# Recognition of a SnoaL-like domain-containing protein by a helical minibinder

The target, a SnoaL-like domain-containing protein from Actinomycetes, is represented by this sequence: MTGTPTAAPFLTAWFEILDGDEPSRILDLISDDFSLSILFSTGDGNATDFAGDRAALVGYLEQRERGTRTHHLLSATTLGQDELFLGEVRRAGVPEASFVAAGRVNGEGRLQRLLIGRSSEIRFT

The starting design is a minibinder of 92 residues: MTEKERVEIIKEELKGLYRELLRNPEDLEEIIRRAARSIAKLIKKYGITREDVEAAKKLLPPPKSKEEAELLRKNFNSAVYAISGSFFYGLN

Backbone model:
């Protein structure tokens, strides 16, 4: 129970940094050709997307509400370069959304691709 | 405030971002940081919705060349998505 969760070590570290005191450090972990896509449910049968690259993370980090959201691991696995991460977002300790993340880590140890599906309507806890 | 008024306000801000990115692409991160703060203030002040931002994006002038189109696709669209998505995650 010591919490040695190595099933998705890169994404675990990624969310720990994002949730911590210096979230901008994630900008040091991405590859030059990094790309990101997030799909999330809007709660009435509609969905929207958010896609980008390094510029997307810069804007996100500048605008995000600091110190209130945390990303919690529920289960994970790694297949080759790809990490799969099932998680829960909590805001001020209260569950807000569930998400799945797939991350490809390239041969230089940098996050090359990040795909996230997020829903505020489906819970795994 | 009407939807048209909200869309015009944010459209003017997005036009400024668009032009800054074209003229000074080497300053990308600084431009994005300033735009993110400015856009967040406008969203809060005028109650701008995600739909207003998307409508404003569609009213921007099209790129004038293939080079301009590629720059905007890579830098501007990513920045607007990041600013819009990051802000509205906190509303859900």
């Amino acid at each position: 129970m010591t919490g040695t969760p190595t099933a998705a070590p890169f994404l675990t570290a990624w969310f720990e940094i994002l949730d911590g005191d210096e979230p901008s450090r994630i900008l040091d972990l991405i590859s030059d050709d990094f790309s990101l896509s997030i799909l999330f449910s809007t709660g009435d049968g509609n969905a929207t997307d958010f896609a980008g690259d390094r510029a997307a993370l810069v804007g996100y980090l500048e605008q995000r509400e600091r110190g209130t959201r945390t990303h919690h691991l529920l289960s994970a696995t790694t297949l080759g370069q790809d990490e799969l991460f099932l998680g829960e977002v909590r805001r001020a300790g209260v569950p807000e959304a569930s998400f799945v993340a797939a991350g490809r880590v390239n041969g230089e140890g940098r996050l090359q691709r990040l795909l996230i599906g997020r829903s505020s309507e489906i819970r795994f806890t | 405030m009407t939807e048209k008024e909200r869309v015009e306000i944010i459209k003017e801000e997005l036009k400024g971002l668009y032009r800054e990115l074209l003229r000074n692409p080497e300053d990308l991160e600084e431009i994005i940081r300033r735009a993110a703060r400015s856009i967040a203030k406008l969203i809060k002040k005028y109650g701008i919705t995600r739909e207003d931002v998307e409508a404003a994006k569609k009213l921007l002038p099209p790129p004038k060349s293939k080079e301009e189109a590629e720059l905007l696709r890579k830098n501007f669209n990513s920045a607007v998505y990041a600013i819009s998505g990051s802000f509205f995650y906190g509303l859900n």

The site centres on a target helix bearing charged Arg54 and Glu62, polar Gln63, aromatic Tyr60 and nonpolar Ala55, Ala56 and Val58. Binder helix 2 lies along it, while binder helix 4 meets the same helix and reaches the target's loop residues Phe40 and Phe50.

All structures and binding outcomes here are computed predictions, untested by experiment. Every replacement is in the binder, and each trial is compared with the parent sequence, the best design up to that point.

## 1. Isoleucine 32 to valine, alanine 36 to glutamine

Both positions lie in helix 2, where Ile32 rests against target Ala55 and Val58, and Ala36 against target Glu62 and Gln63. The predicted outcome of the pair is a loss of binding, and the parent sequence stays. No reliable bound structure emerges. Valine may leave a gap, or glutamine may crowd the facing helix, but the effects cannot be separated.

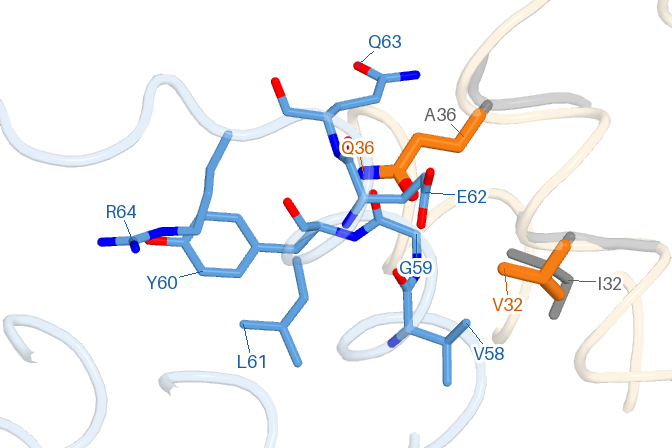
Positions 32 and 36, with the variant laid onto the parent's pose, show old side chains in gray, new Val32 and Gln36 in orange, and target residues including Val58, Glu62 and Gln63 in blue. These views use one predicted model apiece and draw its polar contacts as dashes; a bond that most other predictions lack is treated as absent in the text.

## 2. Arginine 33 to tyrosine, lysine 74 to threonine

Arg33 in helix 2 lies against target Val58 and Glu62, and Lys74 in helix 4 grazes target Asp53. Per the model, the replacements probably impair recognition, and neither is kept. The variant cannot be placed with confidence. Each change removes a positive charge near a target carboxylate, which may weaken electrostatic attraction.

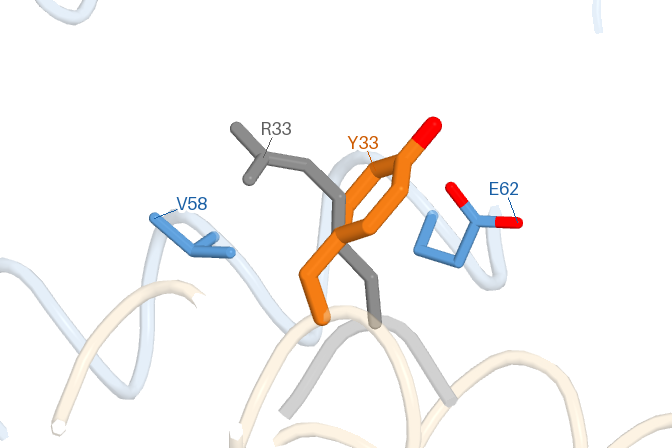
Arginine 33 to tyrosine is shown beside target Val58 and Glu62.

## 3. Alanine 40 to serine, phenylalanine 87 to valine

Ala40 in helix 2 and Phe87 in helix 4 both skim target Gln63. Replacing them leaves the predicted hold on the target about as it was, so the parent sequence stands. Ser40 meets target Gln63 with a hydrogen bond, Val87 remains marginal, and binder Ile83 gains contact with target Gly59. The new bond may do little more than replace one to water.

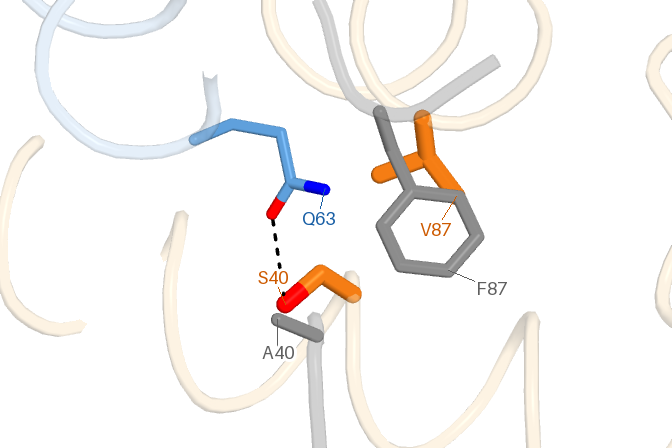
Alanine 40 to serine and phenylalanine 87 to valine are shown with target Gln63.

## 4. Alanine 82 to valine, tyrosine 89 to phenylalanine

In helix 4, Ala82 touches target Phe50 and Ala56, and Tyr89 leans on target Phe40. The computed outcome is no real change in binding, and the pair is not adopted. Both positions keep their partners, with Val82 also reaching target Tyr60 and Phe89 target Thr42 and Thr48. A broader contact is evidently not always a better one.

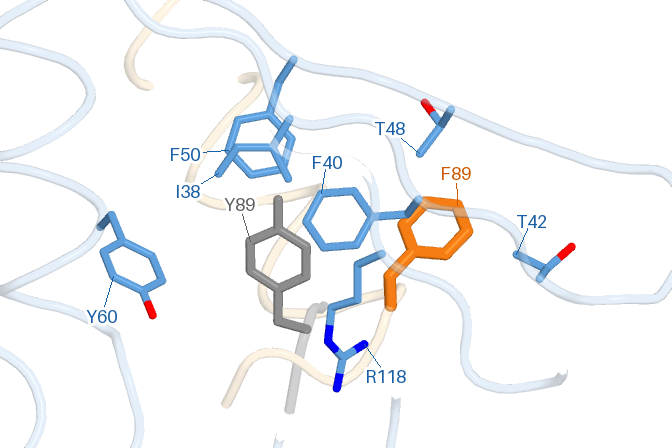
Tyrosine 89 to phenylalanine appears with target residues including Phe40, Thr42 and Thr48.

## 5. Glutamate 29 to glutamine, isoleucine 83 to valine

Glu29 in helix 2 forms a salt bridge with target Arg54 and touches target Val58. Ile83 in helix 4 lies against target Gln63 and hydrogen-bonds to it through the binder backbone. The model suggests that the replacements probably impair recognition, and they are dropped. With no dependable pose, the cause could be the lost charge, the shorter nonpolar side chain, or both.

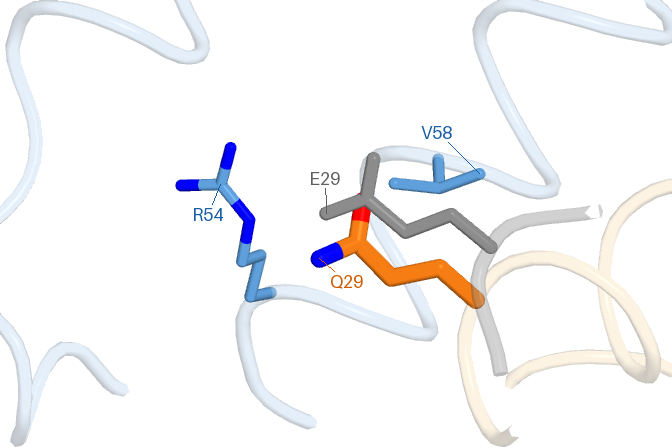
Glutamate 29 to glutamine is drawn with target Arg54 and Val58.

## 6. Isoleucine 32 to alanine

Ile32 in helix 2 covers the nonpolar patch formed by target Ala55 and Val58. Alanine leaves the modelled hold looser, and isoleucine stays. No convincing complex is found. A methyl group is probably too short to cover the patch, which is consistent with the result for the valine-containing variant of trial 1.

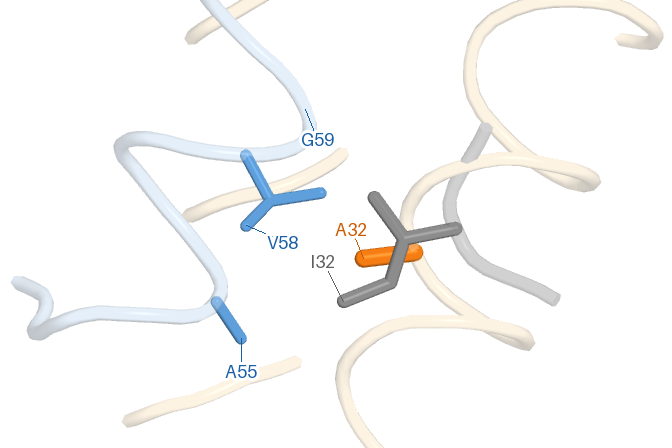
Isoleucine 32 to alanine is shown with target Ala55, Val58 and Gly59.

## 7. Glutamate 29 to lysine, alanine 82 to glycine

Glu29 pairs with target Arg54, while Ala82 sits against target Phe50 and Ala56. The predicted outcome is a loss of binding, so the parent sequence is retained. The bound arrangement is uncertain. Lysine could turn an attraction into a repulsion, and glycine removes a methyl group from the interface, but this trial alone cannot apportion the loss.

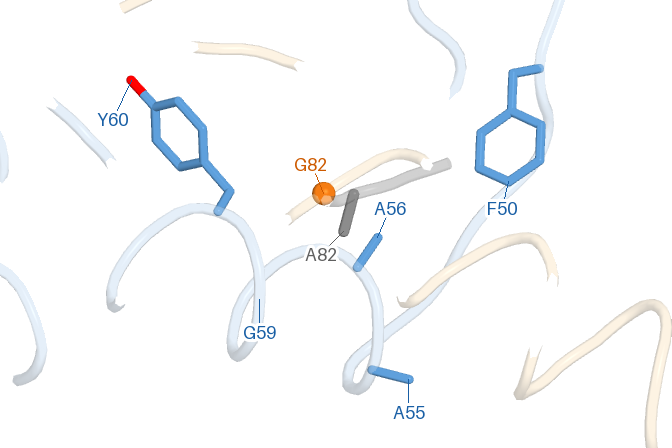
Alanine 82 to glycine appears with target residues including Phe50 and Ala56.

## 8. Serine 78 to methionine, tyrosine 89 to phenylalanine

Ser78 in helix 4 brushes target Ala51, Gly52, Asp53, Ala55 and Ala56, and Tyr89 meets target Phe40. Per the model, recognition probably suffers, and the pair is discarded. No trustworthy pose results. Since Phe89 is tolerated in trial 4, suspicion falls on methionine, which may be too bulky for a position so near the target backbone.

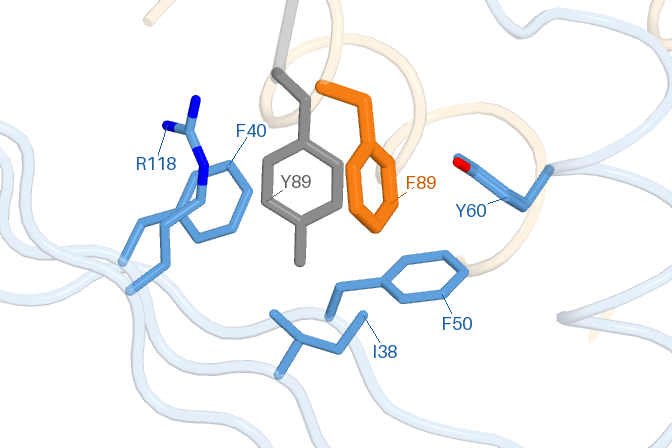
Tyrosine 89 to phenylalanine is drawn with target residues including Ile38, Phe40 and Phe50.

## 9. Alanine 82 to glycine

Ala82, which contacts target Phe50 and Ala56, is now replaced alone. Glycine leaves the predicted hold tighter, and the variant becomes the parent sequence.

Gly82 itself only skims target Ala56, Gly59, Tyr60 and Gln63. However, binder Ser78 gains hydrogen bonds to the backbone of target Asp53 and Ala56, and binder Arg33 gains a salt bridge with target Glu62. Glycine usually costs helix stability, but here it may let the binder settle into better polar contacts. Valine is tolerated in trial 4, so relief of a simple clash is unlikely. The result also points to Lys29 as the liability in trial 7.

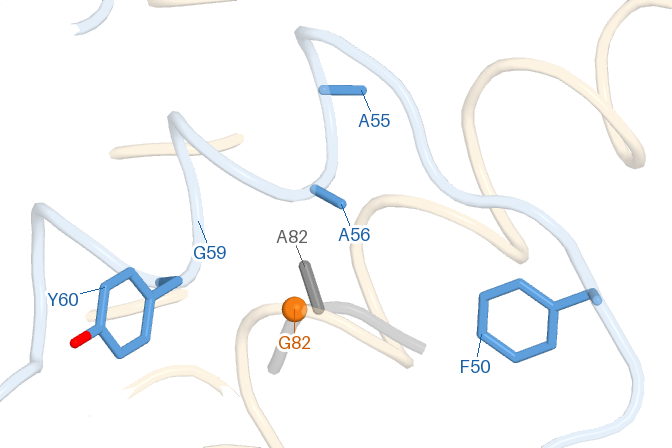
Alanine 82 to glycine is shown with target Phe50, Ala55, Ala56, Gly59 and Tyr60.

## 10. Arginine 23 to glutamate

Arg23 in helix 1 has no lasting contact with the target. The expected outcome of reversing its charge is no real change in binding, and arginine stays. Glu23 finds no partner either, so the position is probably too remote for its charge to matter.

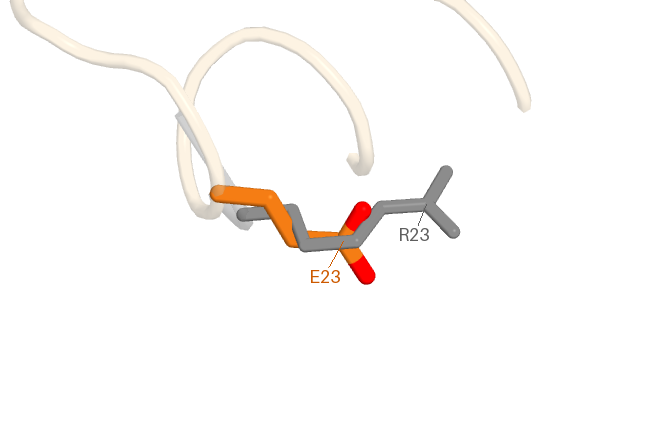
Arginine 23 to glutamate is shown with no target residue near enough to draw.

## 11. Alanine 40 to leucine, leucine 91 to lysine

Ala40 lightly touches target Gln63, and Leu91, in the binder's terminal loop, rests on target Ile38 and Tyr60. According to the model, the pair probably impairs recognition severely, and it is rejected. The binder has no well-defined placement. Leucine may overfill a space that accepts alanine or serine, or lysine may be ill suited to the nonpolar surface.

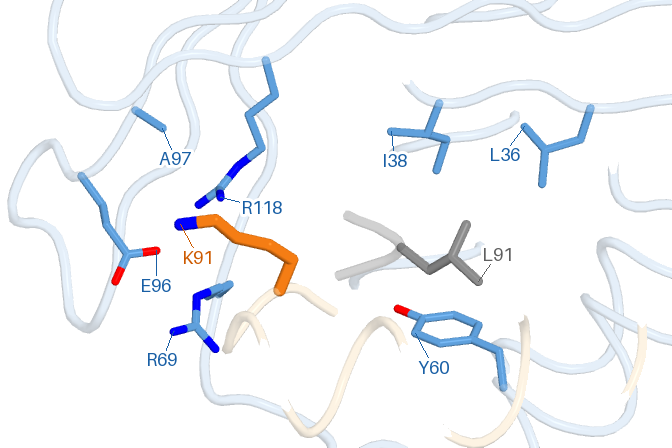
Leucine 91 to lysine, with the variant laid onto the parent's pose, appears among target residues including Ile38, Tyr60, Arg69 and Arg118.

## 12. Leucine 91 to glutamate

Leu91 again starts against target Ile38 and Tyr60. Glutamate leaves the computed hold much as it was and is not carried forward. Glu91 gives up those contacts and just reaches target Arg69, while the backbone hydrogen bond of binder Asn92 moves from target Tyr60 to target Arg69. The tail seems able to rearrange, so losing leucine is unlikely by itself to explain trial 11.

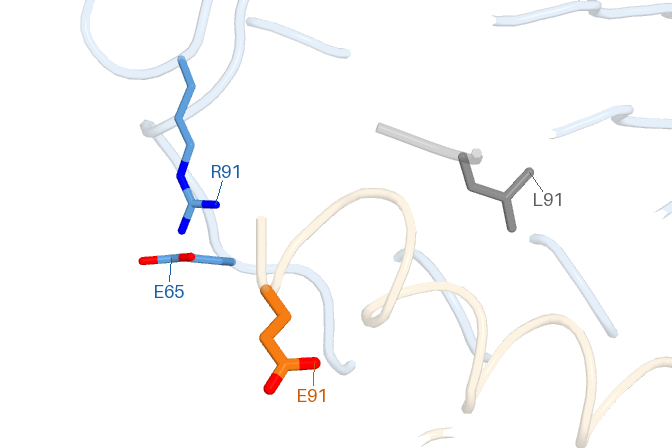
Leucine 91 to glutamate, with the old binder laid onto the new pose, is shown near target Glu65 and Arg91.

## 13. Isoleucine 83 to valine, phenylalanine 88 to asparagine

In helix 4, Ile83 covers target Gly59 and bonds through its backbone to target Gln63, while Phe88 grazes target Phe40. The predicted outcome is a large loss of binding, and the parent sequence stays.

Val83 keeps only a glancing contact with target Gln63, and Asn88 skims target Phe40 and Arg118. The binder also loses the Arg33 salt bridge, the Ser78 bond to the backbone of target Asp53, and the contact of Phe87 with target Gln63. Such scattered losses suggest a shift of the whole binder. Val83 is shared with trial 5, but neither trial isolates it.

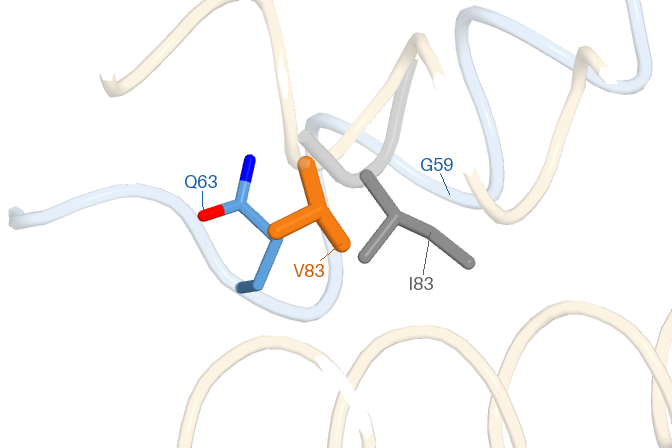
Isoleucine 83 to valine is drawn with target Gly59 and Gln63.

## 14. Aspartate 27 to leucine, leucine 71 to tyrosine

Neither Asp27, in the loop before helix 2, nor Leu71, in helix 4, makes persistent contact with the target. Per the model, the pair probably enhances recognition greatly, and both replacements enter the parent sequence.

The new residues also stay clear of the target. Binder Lys74 gains a salt bridge with target Asp53, while binder Phe87 and Tyr89 lose their packing against target Gln63 and Phe40, respectively. An indirect effect on helix positioning is possible, but the contacts explain neither the size of the gain nor which replacement supplies it.

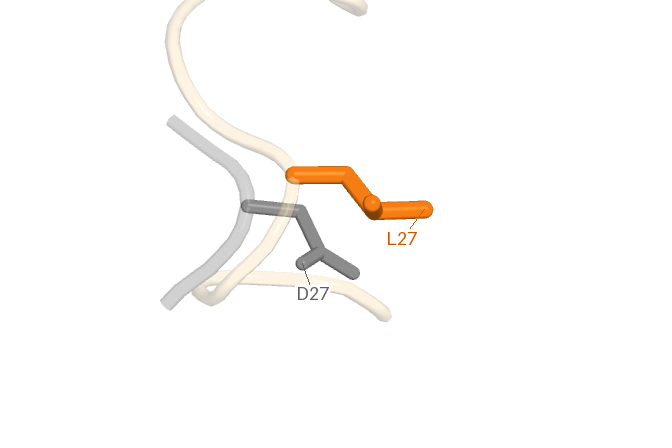
Aspartate 27 to leucine appears with no target residue within drawing distance.

## 15. Alanine 35 to serine, tyrosine 81 to phenylalanine

Ala35 in helix 2 has no regular target partner. Tyr81 in helix 4 lies on target Phe50 and Gly52 and hydrogen-bonds to the backbone of target Ile38. The replacements leave the predicted hold tighter, and both are carried forward.

Ser35 remains outside the interface. Phe81 lacks the hydrogen bond but now nestles among target Leu36, Ile38, Phe50, Gly52 and Ala56, and binder Tyr89 regains target Phe40. Without its hydroxyl, the ring plausibly fits this nonpolar pocket better, although Ser35 may also contribute.

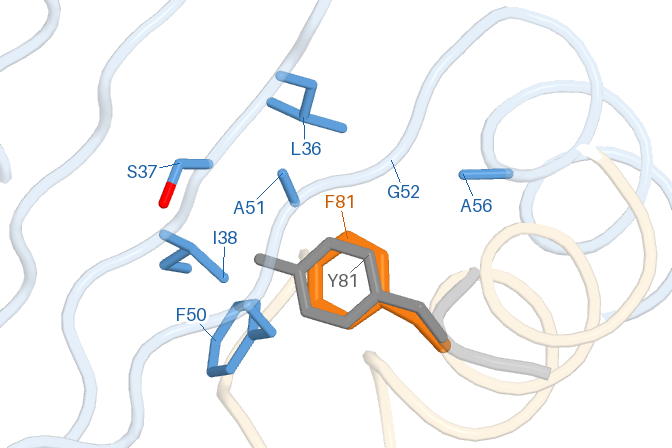
Tyrosine 81 to phenylalanine is shown among target residues including Leu36, Ile38, Phe50 and Ala56.

## 16. Arginine 37 to tyrosine

Arg37 in helix 2 lies against target Glu62 and forms a salt bridge with it. The modelled outcome is a large loss of binding, so arginine is kept. Tyr37 makes no sustained contact, and binder Ala36 parts from target Gly59. A neutral ring cannot replace the ion pair, which probably holds this part of helix 2 against the target.

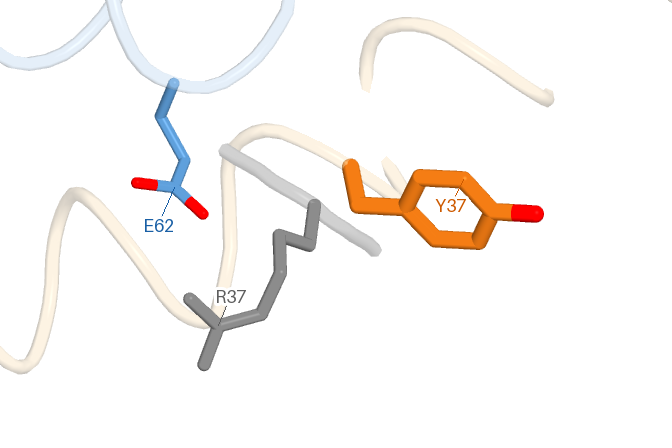
Arginine 37 to tyrosine is drawn beside target Glu62.

## 17. Serine 78 to isoleucine, glycine 82 to valine

Ser78 hydrogen-bonds to the side chain of target Asp53 and the backbone of target Asp53 and Ala56, while Gly82 lightly meets the target helix. The model indicates that recognition is probably greatly impaired, and neither replacement is kept. No credible pose is obtained. Isoleucine has no hydroxyl for those bonds, and two branched side chains a turn apart may push helix 4 away, even though an earlier parent tolerates Val82.

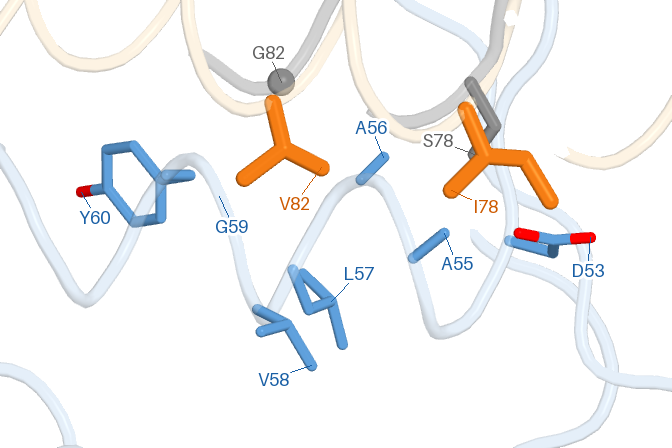
Serine 78 to isoleucine and glycine 82 to valine, laid onto the parent's pose, appear with target residues including Asp53, Ala56 and Gly59.

## 18. Isoleucine 32 to lysine, isoleucine 83 to leucine

Ile32 covers target Ala55 and Val58, and Ile83 engages target Gly59 and Gln63. The replacements leave the predicted hold far looser, and the parent sequence stands. The complex cannot be modelled reliably. Lysine would bring charge to a nonpolar patch, and leucine's different branching may spoil a close fit, so either could be responsible.

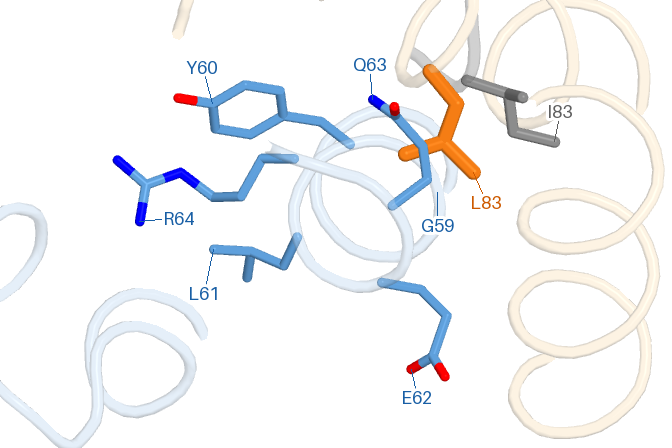
Isoleucine 83 to leucine, laid onto the parent's pose, is shown with target residues including Gly59 and Gln63.

## The resulting design and what the target favors

The best design comes from trial 15 and is predicted to bind far better than the start. It carries the new residues Leu27, Ser35, Tyr71, Phe81 and Gly82: MTEKERVEIIKEELKGLYRELLRNPELLEEIIRRSARSIAKLIKKYGITREDVEAAKKLLPPPKSKEEAEYLRKNFNSAVFGISGSFFYGLN

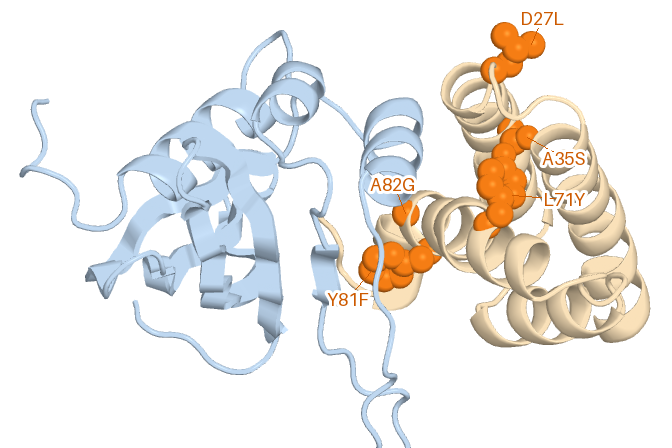
The whole complex shows the target in pale blue and the binder in pale orange, with side chains that differ from the start as orange spheres.

On binder helix 2, the predictions favor a nonpolar centre flanked by complementary charges. Ile32 covers target Ala55 and Val58, Glu29 pairs with target Arg54, and Arg37 pairs with target Glu62, with Arg33 alongside. Single replacements support positions 32 and 37 most directly, while paired ones suggest keeping positions 36 and 40 small.

On binder helix 4, they favor small residues facing the target helix: serine at 78 for hydrogen bonds and glycine at 82. Around these, Phe81 occupies the pocket by target Leu36, Ile38 and Phe50, Ile83 covers target Gly59, and Lys74 pairs with target Asp53. Away from the interface, binder Leu27 and Tyr71 are strongly favored together, for reasons that remain unclear.

The predictions argue against shrinking binder Ile32, removing or reversing the paired charges, and adding bulk at binder position 78. Every variant that alters Ile83 also fares worse, though always alongside another replacement. Extra contacts at the rim bring little expected gain in binding, and the favored designs preserve the close fit of both binder helices against the target helix.